# Mutating a nanobody against 8-oxo-dGTP diphosphatase

The target was 8-oxo-dGTP diphosphatase from *Acidaminobacter*.

Target sequence: MKVFGTIEPHVNYIYRPGAYGLLTREDKVGIVKSPLGLFLIGGGIESGESEEDCLIREGFEEAGCALSVGDYLETVDEFVIVKGSLEAYHKRISAYRVEIMSCGHAQLESDHQLLWMDKAEAVASMYLRGQAYLIETYL

Starting nanobody, numbered sequentially along the chain: QVQLAESGGGLVQPGGSLRLSCSASGGTSGITILGWYRQAPGKQRELVASILASRRERTNYADSVKGRFTISRDNVEKRVYLEMNNLKPEDTAVYYCNAINTKGEYWGQGTQVTVSS

Backbone model:
């Protein structure tokens, strides 16, 4: 399993398994803009969720979109200290291909916005290096 | 494919109550999100309430209905309910049931709710 980020000594990393979607439309990559930066659509798995359930929920909450979940691709680990915060995470990033079935649902995370970016721009701009790797490898 | 059928709409006076029911049939396994939406004439369809199908129920409500409406589901009968209390004229709309699974998104045909004195 590939590992991204620098592990800082004496930092307690909170384990965060999550599911994330690789989303394309007309040769562009679907990327979520948040106050922290640019991310793949997805997030942390909640108690009782499968990875697919997590993706469907996150699509609804982050983008107001109903997602279709396709193939599993790869799982990578990333160690990150959240900028401007005391929080440090060991993120386990499980990636799937996803497609939008519909949008225009009420977006529950109003500070998030789905963007469509060129692949090269997305790879250069991701907050998490593991997510940039996944975009470059599978798209 | 999942088929959805709503029932329980009607005419009610302000302050009254209604209970909407939505039955799901067909390929109902793997439904992840169930919801109620409404559309008033000349307005866009809006989320009223949603509920996750996971082991841990999570419900969400539009601000305009919090404290008055309750979404629930019956896992055995594959039904979702919307209990609507203290109804107001602005709750007048066609109410739609919605379901999302890993393969599709599904809508009912809608049921009319009219709140008028």
């Amino acid at each position: 399993m590939k590992v991204f980020g620098t592990i800082e000594p004496h930092v307690n990393y909170i384990y965060r398994p999550g599911a994330y979607g690789l989303l394309t439309r007309e040769d562009k990559v679907g990327i979520v803009k948040s106050p922290l930066g640019l991310f793949l659509i997805g997030g942390g798995i909640e108690s009782g969720e499968s990875e697919e359930d997590c993706l469907i929920r996150e699509g609804f909450e982050e983008a107001g979109c109903a997602l279709s979940v396709g193939d599993y691709l790869e799982t990578v680990d990333e160690f990150v200290i959240v900028k401007g915060s005391l929080e440090a995470y060991h993120k386990r990033i499980s990636a799937y291909r996803v497609e939008i079935m519909s949008c225009g649902h009420a977006q529950l995370e109003s500070d998030h916005q789905l963007l469509w970016m060129d692949k090269a721009e997305a790879v250069a701009s991701m907050y998490l290096r593991g997510q940039a790797y996944l975009i470059e490898t599978y798209l | 494919q999942v088929q959805l059928a709503e029932s329980g709409g009607g005419l009610v006076q302000p302050g009254g109550s209604l209970r909407l029911s939505c039955s799901a049939s067909g390929g109902t396994s793997g439904i992840t999100i169930l919801g109620w939406y409404r559309q008033a004439p000349g307005k866009q369809r809006e989320l009223v309430a949603s509920i996750l199908a996971s082991r841990r129920e999570r419900t969400n409500y539009a601000d305009s209905v919090k404290g008055r409406f309750t979404i629930s589901r019956d896992n055995v009968e594959k039904r979702v309910y919307l209990e609507m209390n203290n109804l107001k004229p602005e709750d007048t709309a066609v109410y739609y049931c919605n379901a999302i699974n890993t393969k599709g998104e599904y809508w009912g045909q809608g049921t009319q709710v009219t709140v008028s004195s």

Every structure and every change in binding described here was computed, not measured.

## G30K and T32N

Relative to the starting nanobody, G30K and T32N together greatly improved predicted binding. Both lay in CDR1, facing a target helix. Gly30 had made no lasting contact, whereas Lys30 formed a salt bridge with the target's Asp53. Asn32, like the threonine before it, hydrogen-bonded to Asp53 and rested against the target's Ile56.

Adding a positive charge beside an acidic residue, while preserving a hydrogen bond to it, plausibly explained the gain, although neither mutation was tested alone. This variant became the reference, the design against which the next mutations were made and judged.

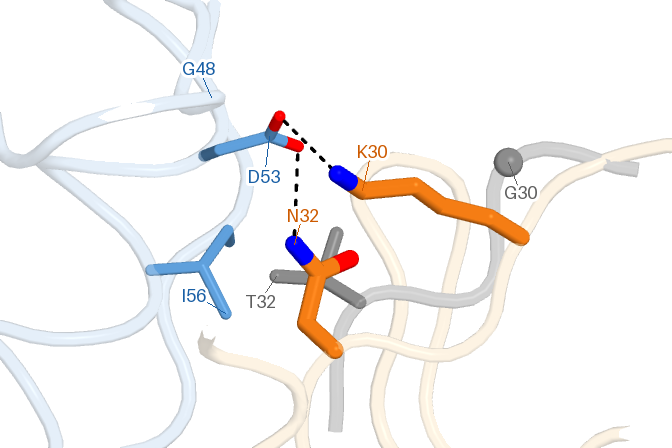
G30K and T32N near the target's Gly48, Asp53 and Ile56, with old side chains in gray, new ones in orange and target residues in blue. The close-ups each come from a single predicted structure, whose polar contacts are dashed; the text goes by what most predictions agree on, which may be fewer bonds.

## L52Y and E105V

With L52Y and E105V, predicted binding went down. In CDR2, Tyr52 kept the leucine's contact with the target's Arg57 and added a hydrogen bond to its Glu61. In CDR3, Glu105 had hydrogen-bonded to the target's Ser102 and His105, but valine, with no polar group on its side chain, merely lay against the histidine. Those lost bonds may have outweighed anything the tyrosine offered. The reference was kept.

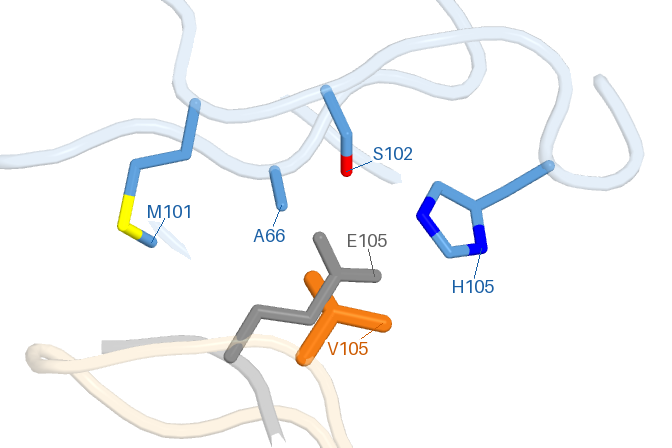
E105V near the target's Ala66, Met101, Ser102 and His105.

## N32L and R58H

Introducing N32L and R58H sharply decreased the computed affinity. Leu32 still touched the target's Ile56 but could not hydrogen-bond to Asp53. In CDR2, Arg58 had formed salt bridges with the target's Glu46 and Glu61, despite lying near the like charge of its Arg57. The shorter, mostly neutral histidine managed only a hydrogen bond to Glu61 and contact with Arg57, and the nanobody settled in a different position. Either loss of polar pairing could have been costly, and neither mutation was retained.

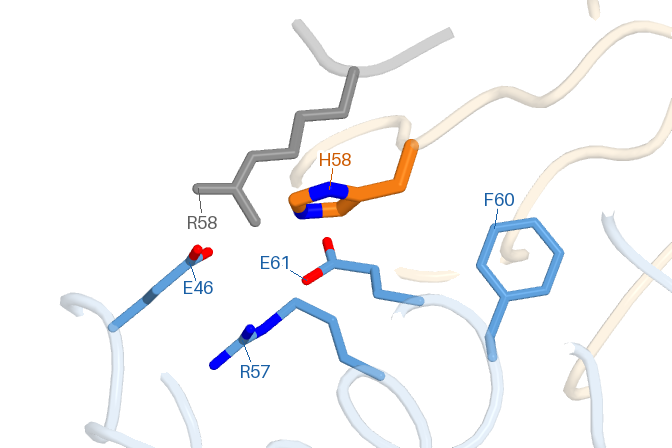
R58H near the target's Glu46, Arg57, Phe60 and Glu61.

## I100L and G104S

When I100L and G104S were made in CDR3, modelled binding suffered. Ile100 had nestled against the target's Phe60 and Ala66, while leucine kept Ala66 but traded Phe60 for Ile56. Position 104 only grazed the target's Met101, as either glycine or serine.

The binder's Thr102 gained contacts with the target's Ile56 and Val69, including a backbone hydrogen bond to the latter. These did not rescue the variant, perhaps because contact with the Phe60 ring mattered more. The reference stood.

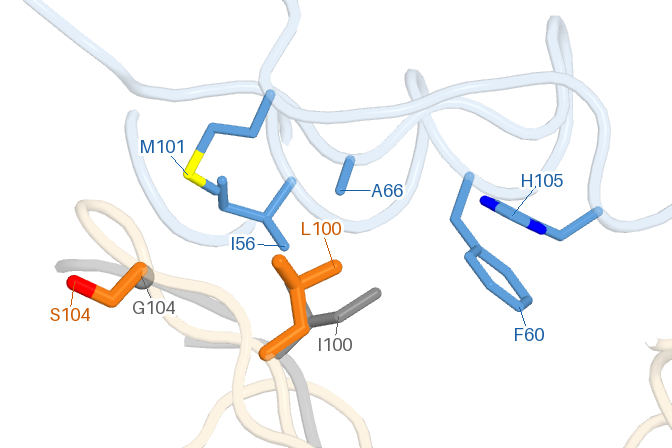
I100L and G104S near the target's Ile56, Phe60, Ala66, Met101 and His105.

## I33L

I33L greatly weakened the predicted interaction. Ile33, in CDR1, had sat against the target's Ile56 and Phe60, a hydrophobic patch on the helix. With leucine, the nanobody could not be placed reliably, so there were no new contacts to interpret. The two side chains are isomers that branch at different carbons, which suggested that this site depended on shape as well as hydrophobicity. Ile33 stayed.

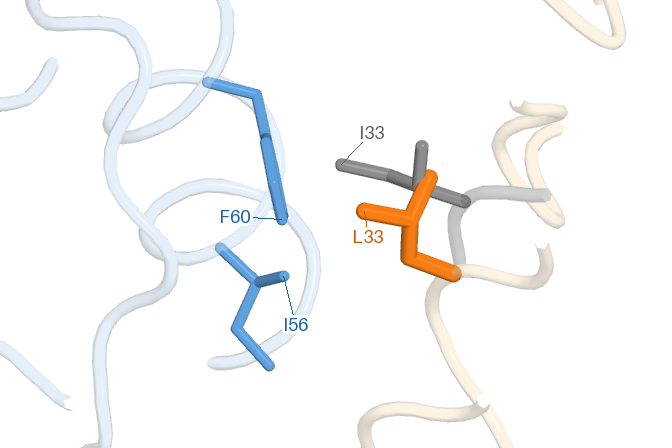
I33L near the target's Ile56 and Phe60.

## S50F and N98W

The variant carrying S50F and N98W reduced predicted binding. In CDR2, Ser50 had touched the target's Phe60, whereas phenylalanine only skimmed its Ala106 and Leu108. In CDR3, Asn98 had hardly reached the target's His105, but tryptophan pressed against both His105 and Phe60.

Elsewhere, the binder's Lys30 drew closer to Asp53 and its Arg55 hydrogen-bonded to the target's Ser47, but its Glu105 lost the hydrogen bond to His105. Two large rings introduced together may have competed for space and disturbed that bond. Both mutations were dropped.

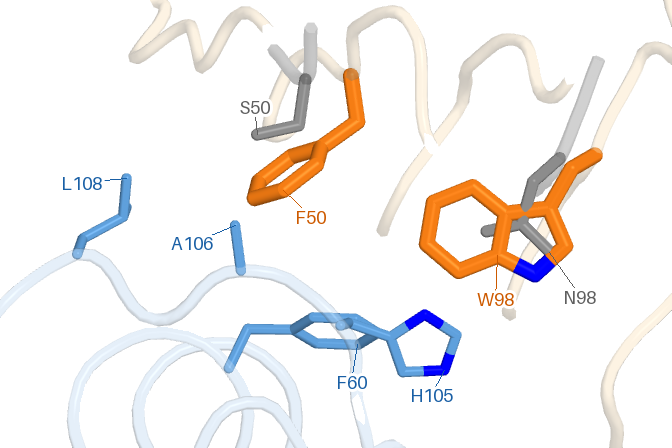
S50F and N98W near the target's Phe60, His105, Ala106 and Leu108.

## N32G

For N32G, the direction of predicted binding was steeply downward. Glycine removed the side chain that had hydrogen-bonded to the target's Asp53 and touched its Ile56, and no dependable arrangement of the complex emerged. It may also have made CDR1 more flexible. As a lone mutation, it showed directly that the model relied on Asn32, which was retained.

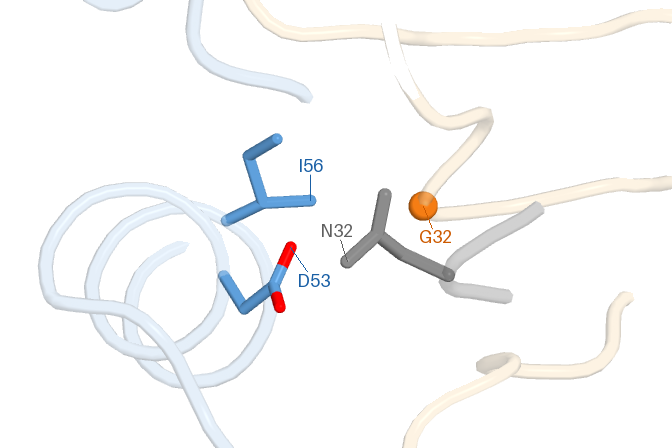
N32G near the target's Asp53 and Ile56.

## N32L and R55D

Combining N32L with R55D lowered the expected affinity by a wide margin. Leu32 lay against the target's Asp53 and Ile56, placing a nonpolar group beside a carboxylate that had previously had a hydrogen-bond donor. The neighboring Ile33 also lost touch with Ile56.

Position 55, in CDR2, had no persistent target contact as arginine or aspartate. That made Leu32 the likelier cause, though a longer-range effect of the charge reversal could not be excluded. The reference was unchanged.

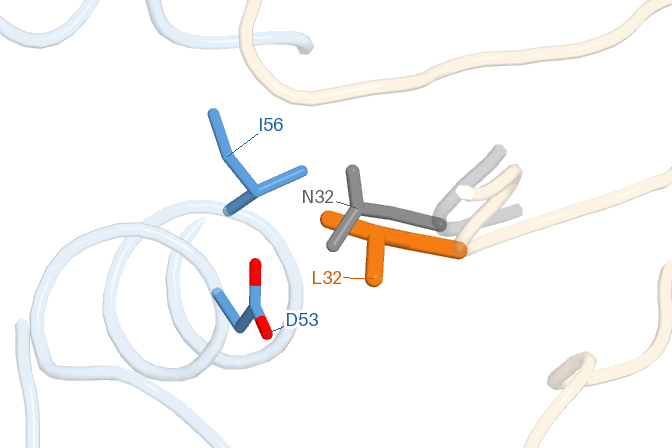
N32L near the target's Asp53 and Ile56.

## N32G and S50A

With N32G and S50A, computed binding again suffered badly. Asn32 had engaged the target's Asp53 and Ile56, and Ser50 its Phe60, but the variant's placement was too uncertain to say what replaced those contacts. Since N32G alone had done the same, little could be learned about alanine at position 50. The variant was discarded.

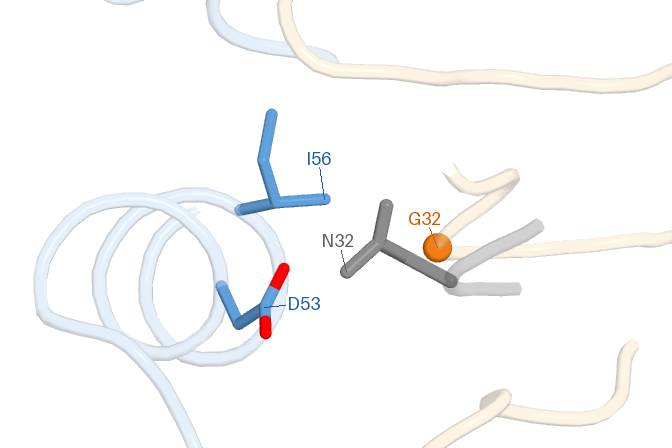
N32G near the target's Asp53 and Ile56.

## N101T and G104S

Together, N101T and G104S strengthened the predicted interaction. Neither CDR3 residue made much contact itself. Thr101 brushed the target's Ile56 and Met101, as asparagine had, and also Leu67, while Ser104 stayed at the fringe of Met101.

The clearer changes were next door, where the binder's Thr102 made a backbone-to-backbone hydrogen bond with the target's Val69, and Lys103 bonded to the same residue's backbone. In the framework, Leu47 gained contact with the target's His105 and Asn60 lost contact with its Leu108. The mutations may have shaped CDR3 to fit the Val69 strand, though the credit could not be divided between them. This variant became the reference.

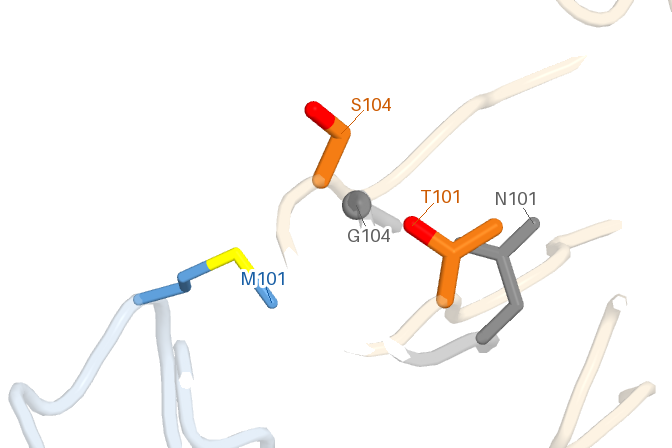
N101T and G104S near the target's Met101.

## N32W and S104E

The N32W and S104E variant reduced modelled binding. Tryptophan spread across the target's Asp53, Ile56, Arg57 and Phe60 but lacked the asparagine's hydrogen bond. Glu104 lost even the serine's faint contact with the target's Met101.

The nanobody also moved. Its Leu52 reached the target's Phe60 and Glu61, and its Arg55 reached Ser47. However, Lys30 lost its salt bridge, Ile33 left Ile56, and the framework's Tyr37 lost its hydrogen bond to the target's His105. The bulky ring probably gained surface at the expense of more specific interactions. Neither mutation was kept.

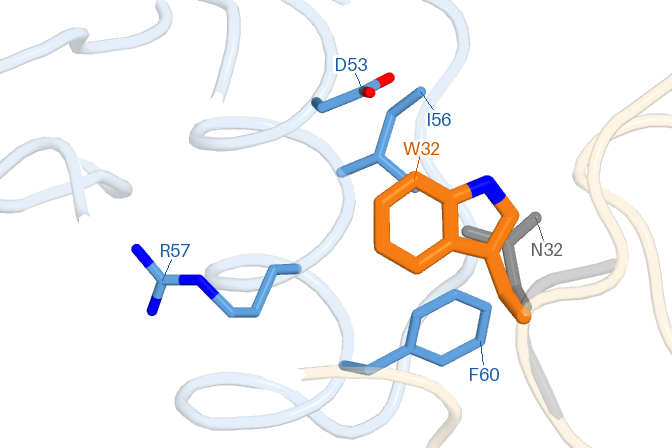
N32W near the target's Asp53, Ile56, Arg57 and Phe60, with the old binder laid onto the new pose.

## S50Y

For S50Y, predicted binding moved upward. Tyrosine touched the target's Phe60, as serine had, while the binder's Leu47 lost contact with the target's His105. No new partner accounted for the gain, but an aromatic ring can cover more of a phenylalanine than a serine can, so better packing was a reasonable inference. Tyr50 was carried into the new reference.

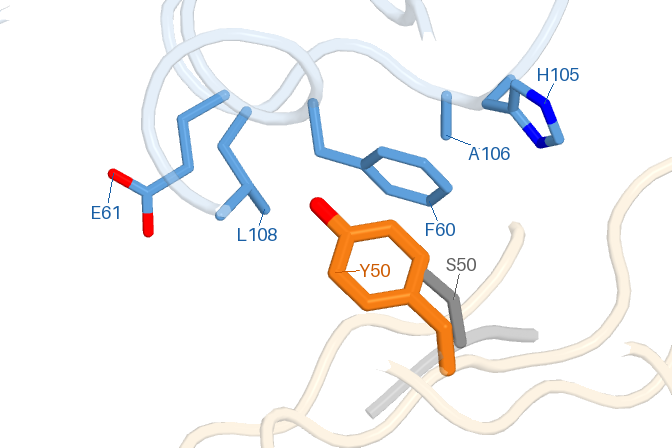
S50Y near the target's Phe60, Glu61, His105, Ala106 and Leu108.

## Y50F and T102A

Introducing Y50F and T102A decreased the predicted affinity. Phe50 kept contact with the target's Phe60 and added Leu108, while Ala102 preserved the backbone hydrogen bond to the target's Val69. The contacts therefore did not explain the decline. Each mutation removed a hydroxyl group, but whether either group mattered remained unresolved. Tyr50 and Thr102 stayed.

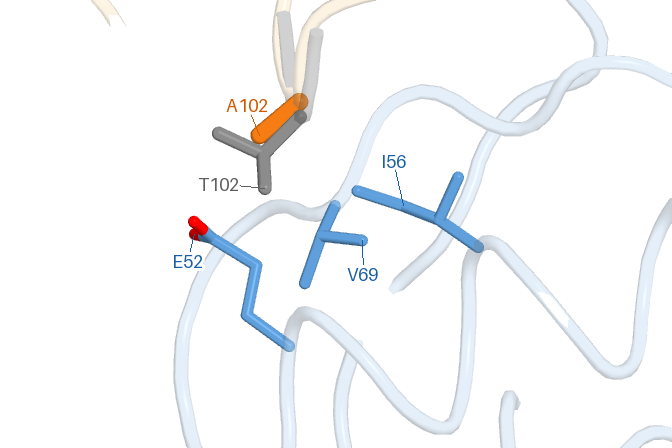
T102A near the target's Glu52, Ile56 and Val69.

## I100V

With I100V, computed binding was essentially unaffected. Valine is one carbon smaller than isoleucine but also branches at the beta carbon, and it kept the contacts with the target's Phe60 and Ala66. The earlier leucine had lost Phe60, so branching seemed more important here than length. With no clear gain, the reference kept Ile100.

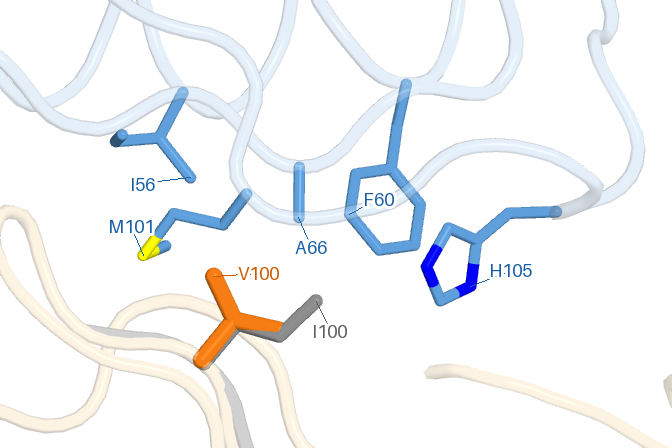
I100V near the target's Ile56, Phe60, Ala66, Met101 and His105.

## L52Y

On its own, L52Y left the predicted interaction about as it was. Tyrosine lay against the target's Arg57, as leucine had, this time without bonding to Glu61. The binder's Leu47 regained the target's His105 and Tyr50 reached its Ala106, to no evident benefit. This tolerance pointed toward E105V as the cause of the earlier pair's decline, although the reference had since changed. Leu52 was kept.

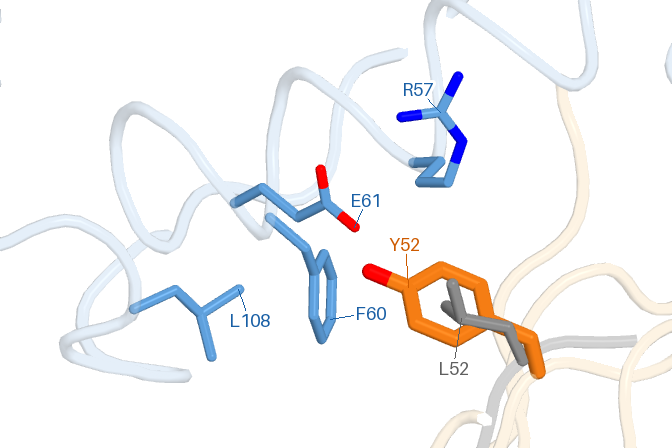
L52Y near the target's Arg57, Phe60, Glu61 and Leu108.

## T102V and S104L

The T102V and S104L variant reduced predicted binding. Val102 kept the backbone bond to the target's Val69 and added contact with its Glu52, while Leu104, like serine, scarcely met the target's Met101. The binder's Lys103 gained a backbone hydrogen bond with the target's Ser68, and its Glu105 touched Met101.

These additions did not explain the decline. One possibility was that nonpolar groups were poorly suited to sites beside a glutamate or exposed to water. The reference stood.

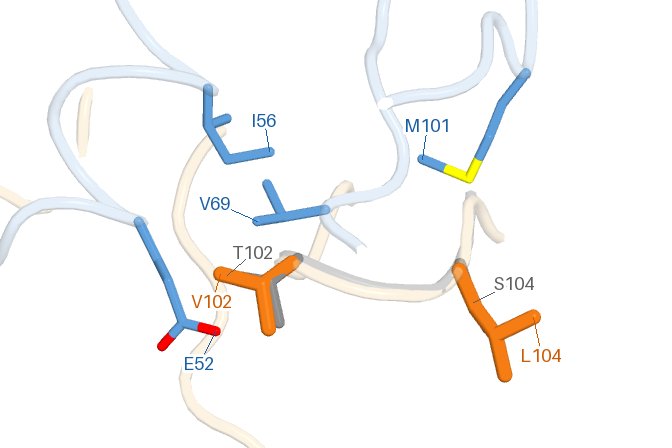
T102V and S104L near the target's Glu52, Ile56, Val69 and Met101.

## K30R

For K30R, the direction of predicted binding was downward. Arginine preserved the salt bridge to the target's Asp53 and lay more closely against that residue, so no lost contact explained the result. Its broad, flat guanidinium group may have fitted less well than lysine's compact amine. Lys30 was retained.

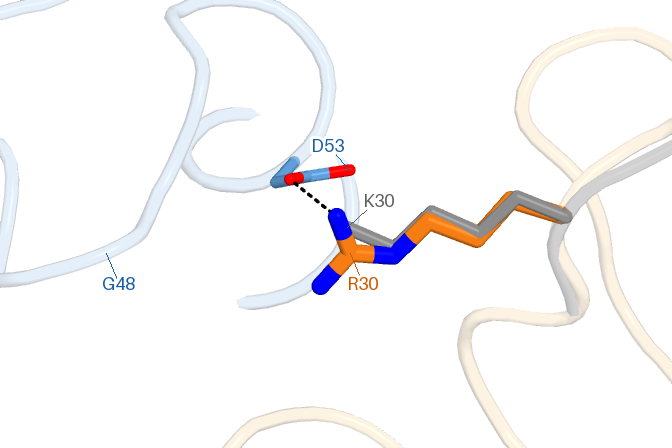
K30R near the target's Gly48 and Asp53.

## The final design

The best design carried G30K, T32N, S50Y, N101T and G104S. It was predicted to bind far better than the starting nanobody, and its interface was modelled with confidence.

Final sequence: QVQLAESGGGLVQPGGSLRLSCSASGGTSKINILGWYRQAPGKQRELVAYILASRRERTNYADSVKGRFTISRDNVEKRVYLEMNNLKPEDTAVYYCNAITTKSEYWGQGTQVTVSS

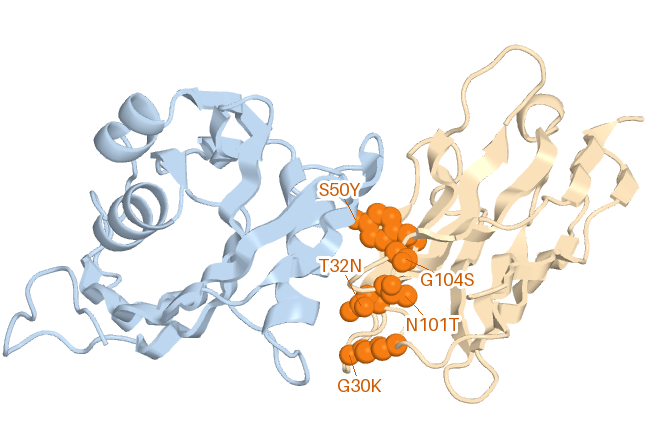
The whole final complex, with the target in pale blue, the binder in pale orange and side chains that differ from the start as orange spheres.

## What the predictions favored

At the target's Asp53, the predictions favored lysine at binder position 30 and a small hydrogen-bonding side chain at 32, where asparagine served. Over the hydrophobic patch of Ile56, Phe60 and Ala66, they favored isoleucine at 33, tyrosine at 50, and isoleucine or valine at 100. Position 52, against the target's Arg57, accepted leucine or tyrosine.

Around this core, the best design kept Arg58 paired with the target's Glu46 and Glu61, Tyr37 bonded to its His105, and Glu105 bonded to its Ser102. In CDR3, the pair Thr101 and Ser104 was favored, with Thr102 and Lys103 bonding to the backbone of the target's Val69.

The clearest choices to avoid were glycine at 32, leucine at 33 and arginine at 30. On the weaker evidence of paired mutations, the predictions also disfavored large nonpolar residues at 32, giving up the charges at 58 or 105, and replacing Thr102 with a nonpolar residue. Extra contacts were no guarantee of improvement, and even swaps between similar side chains could cost predicted affinity.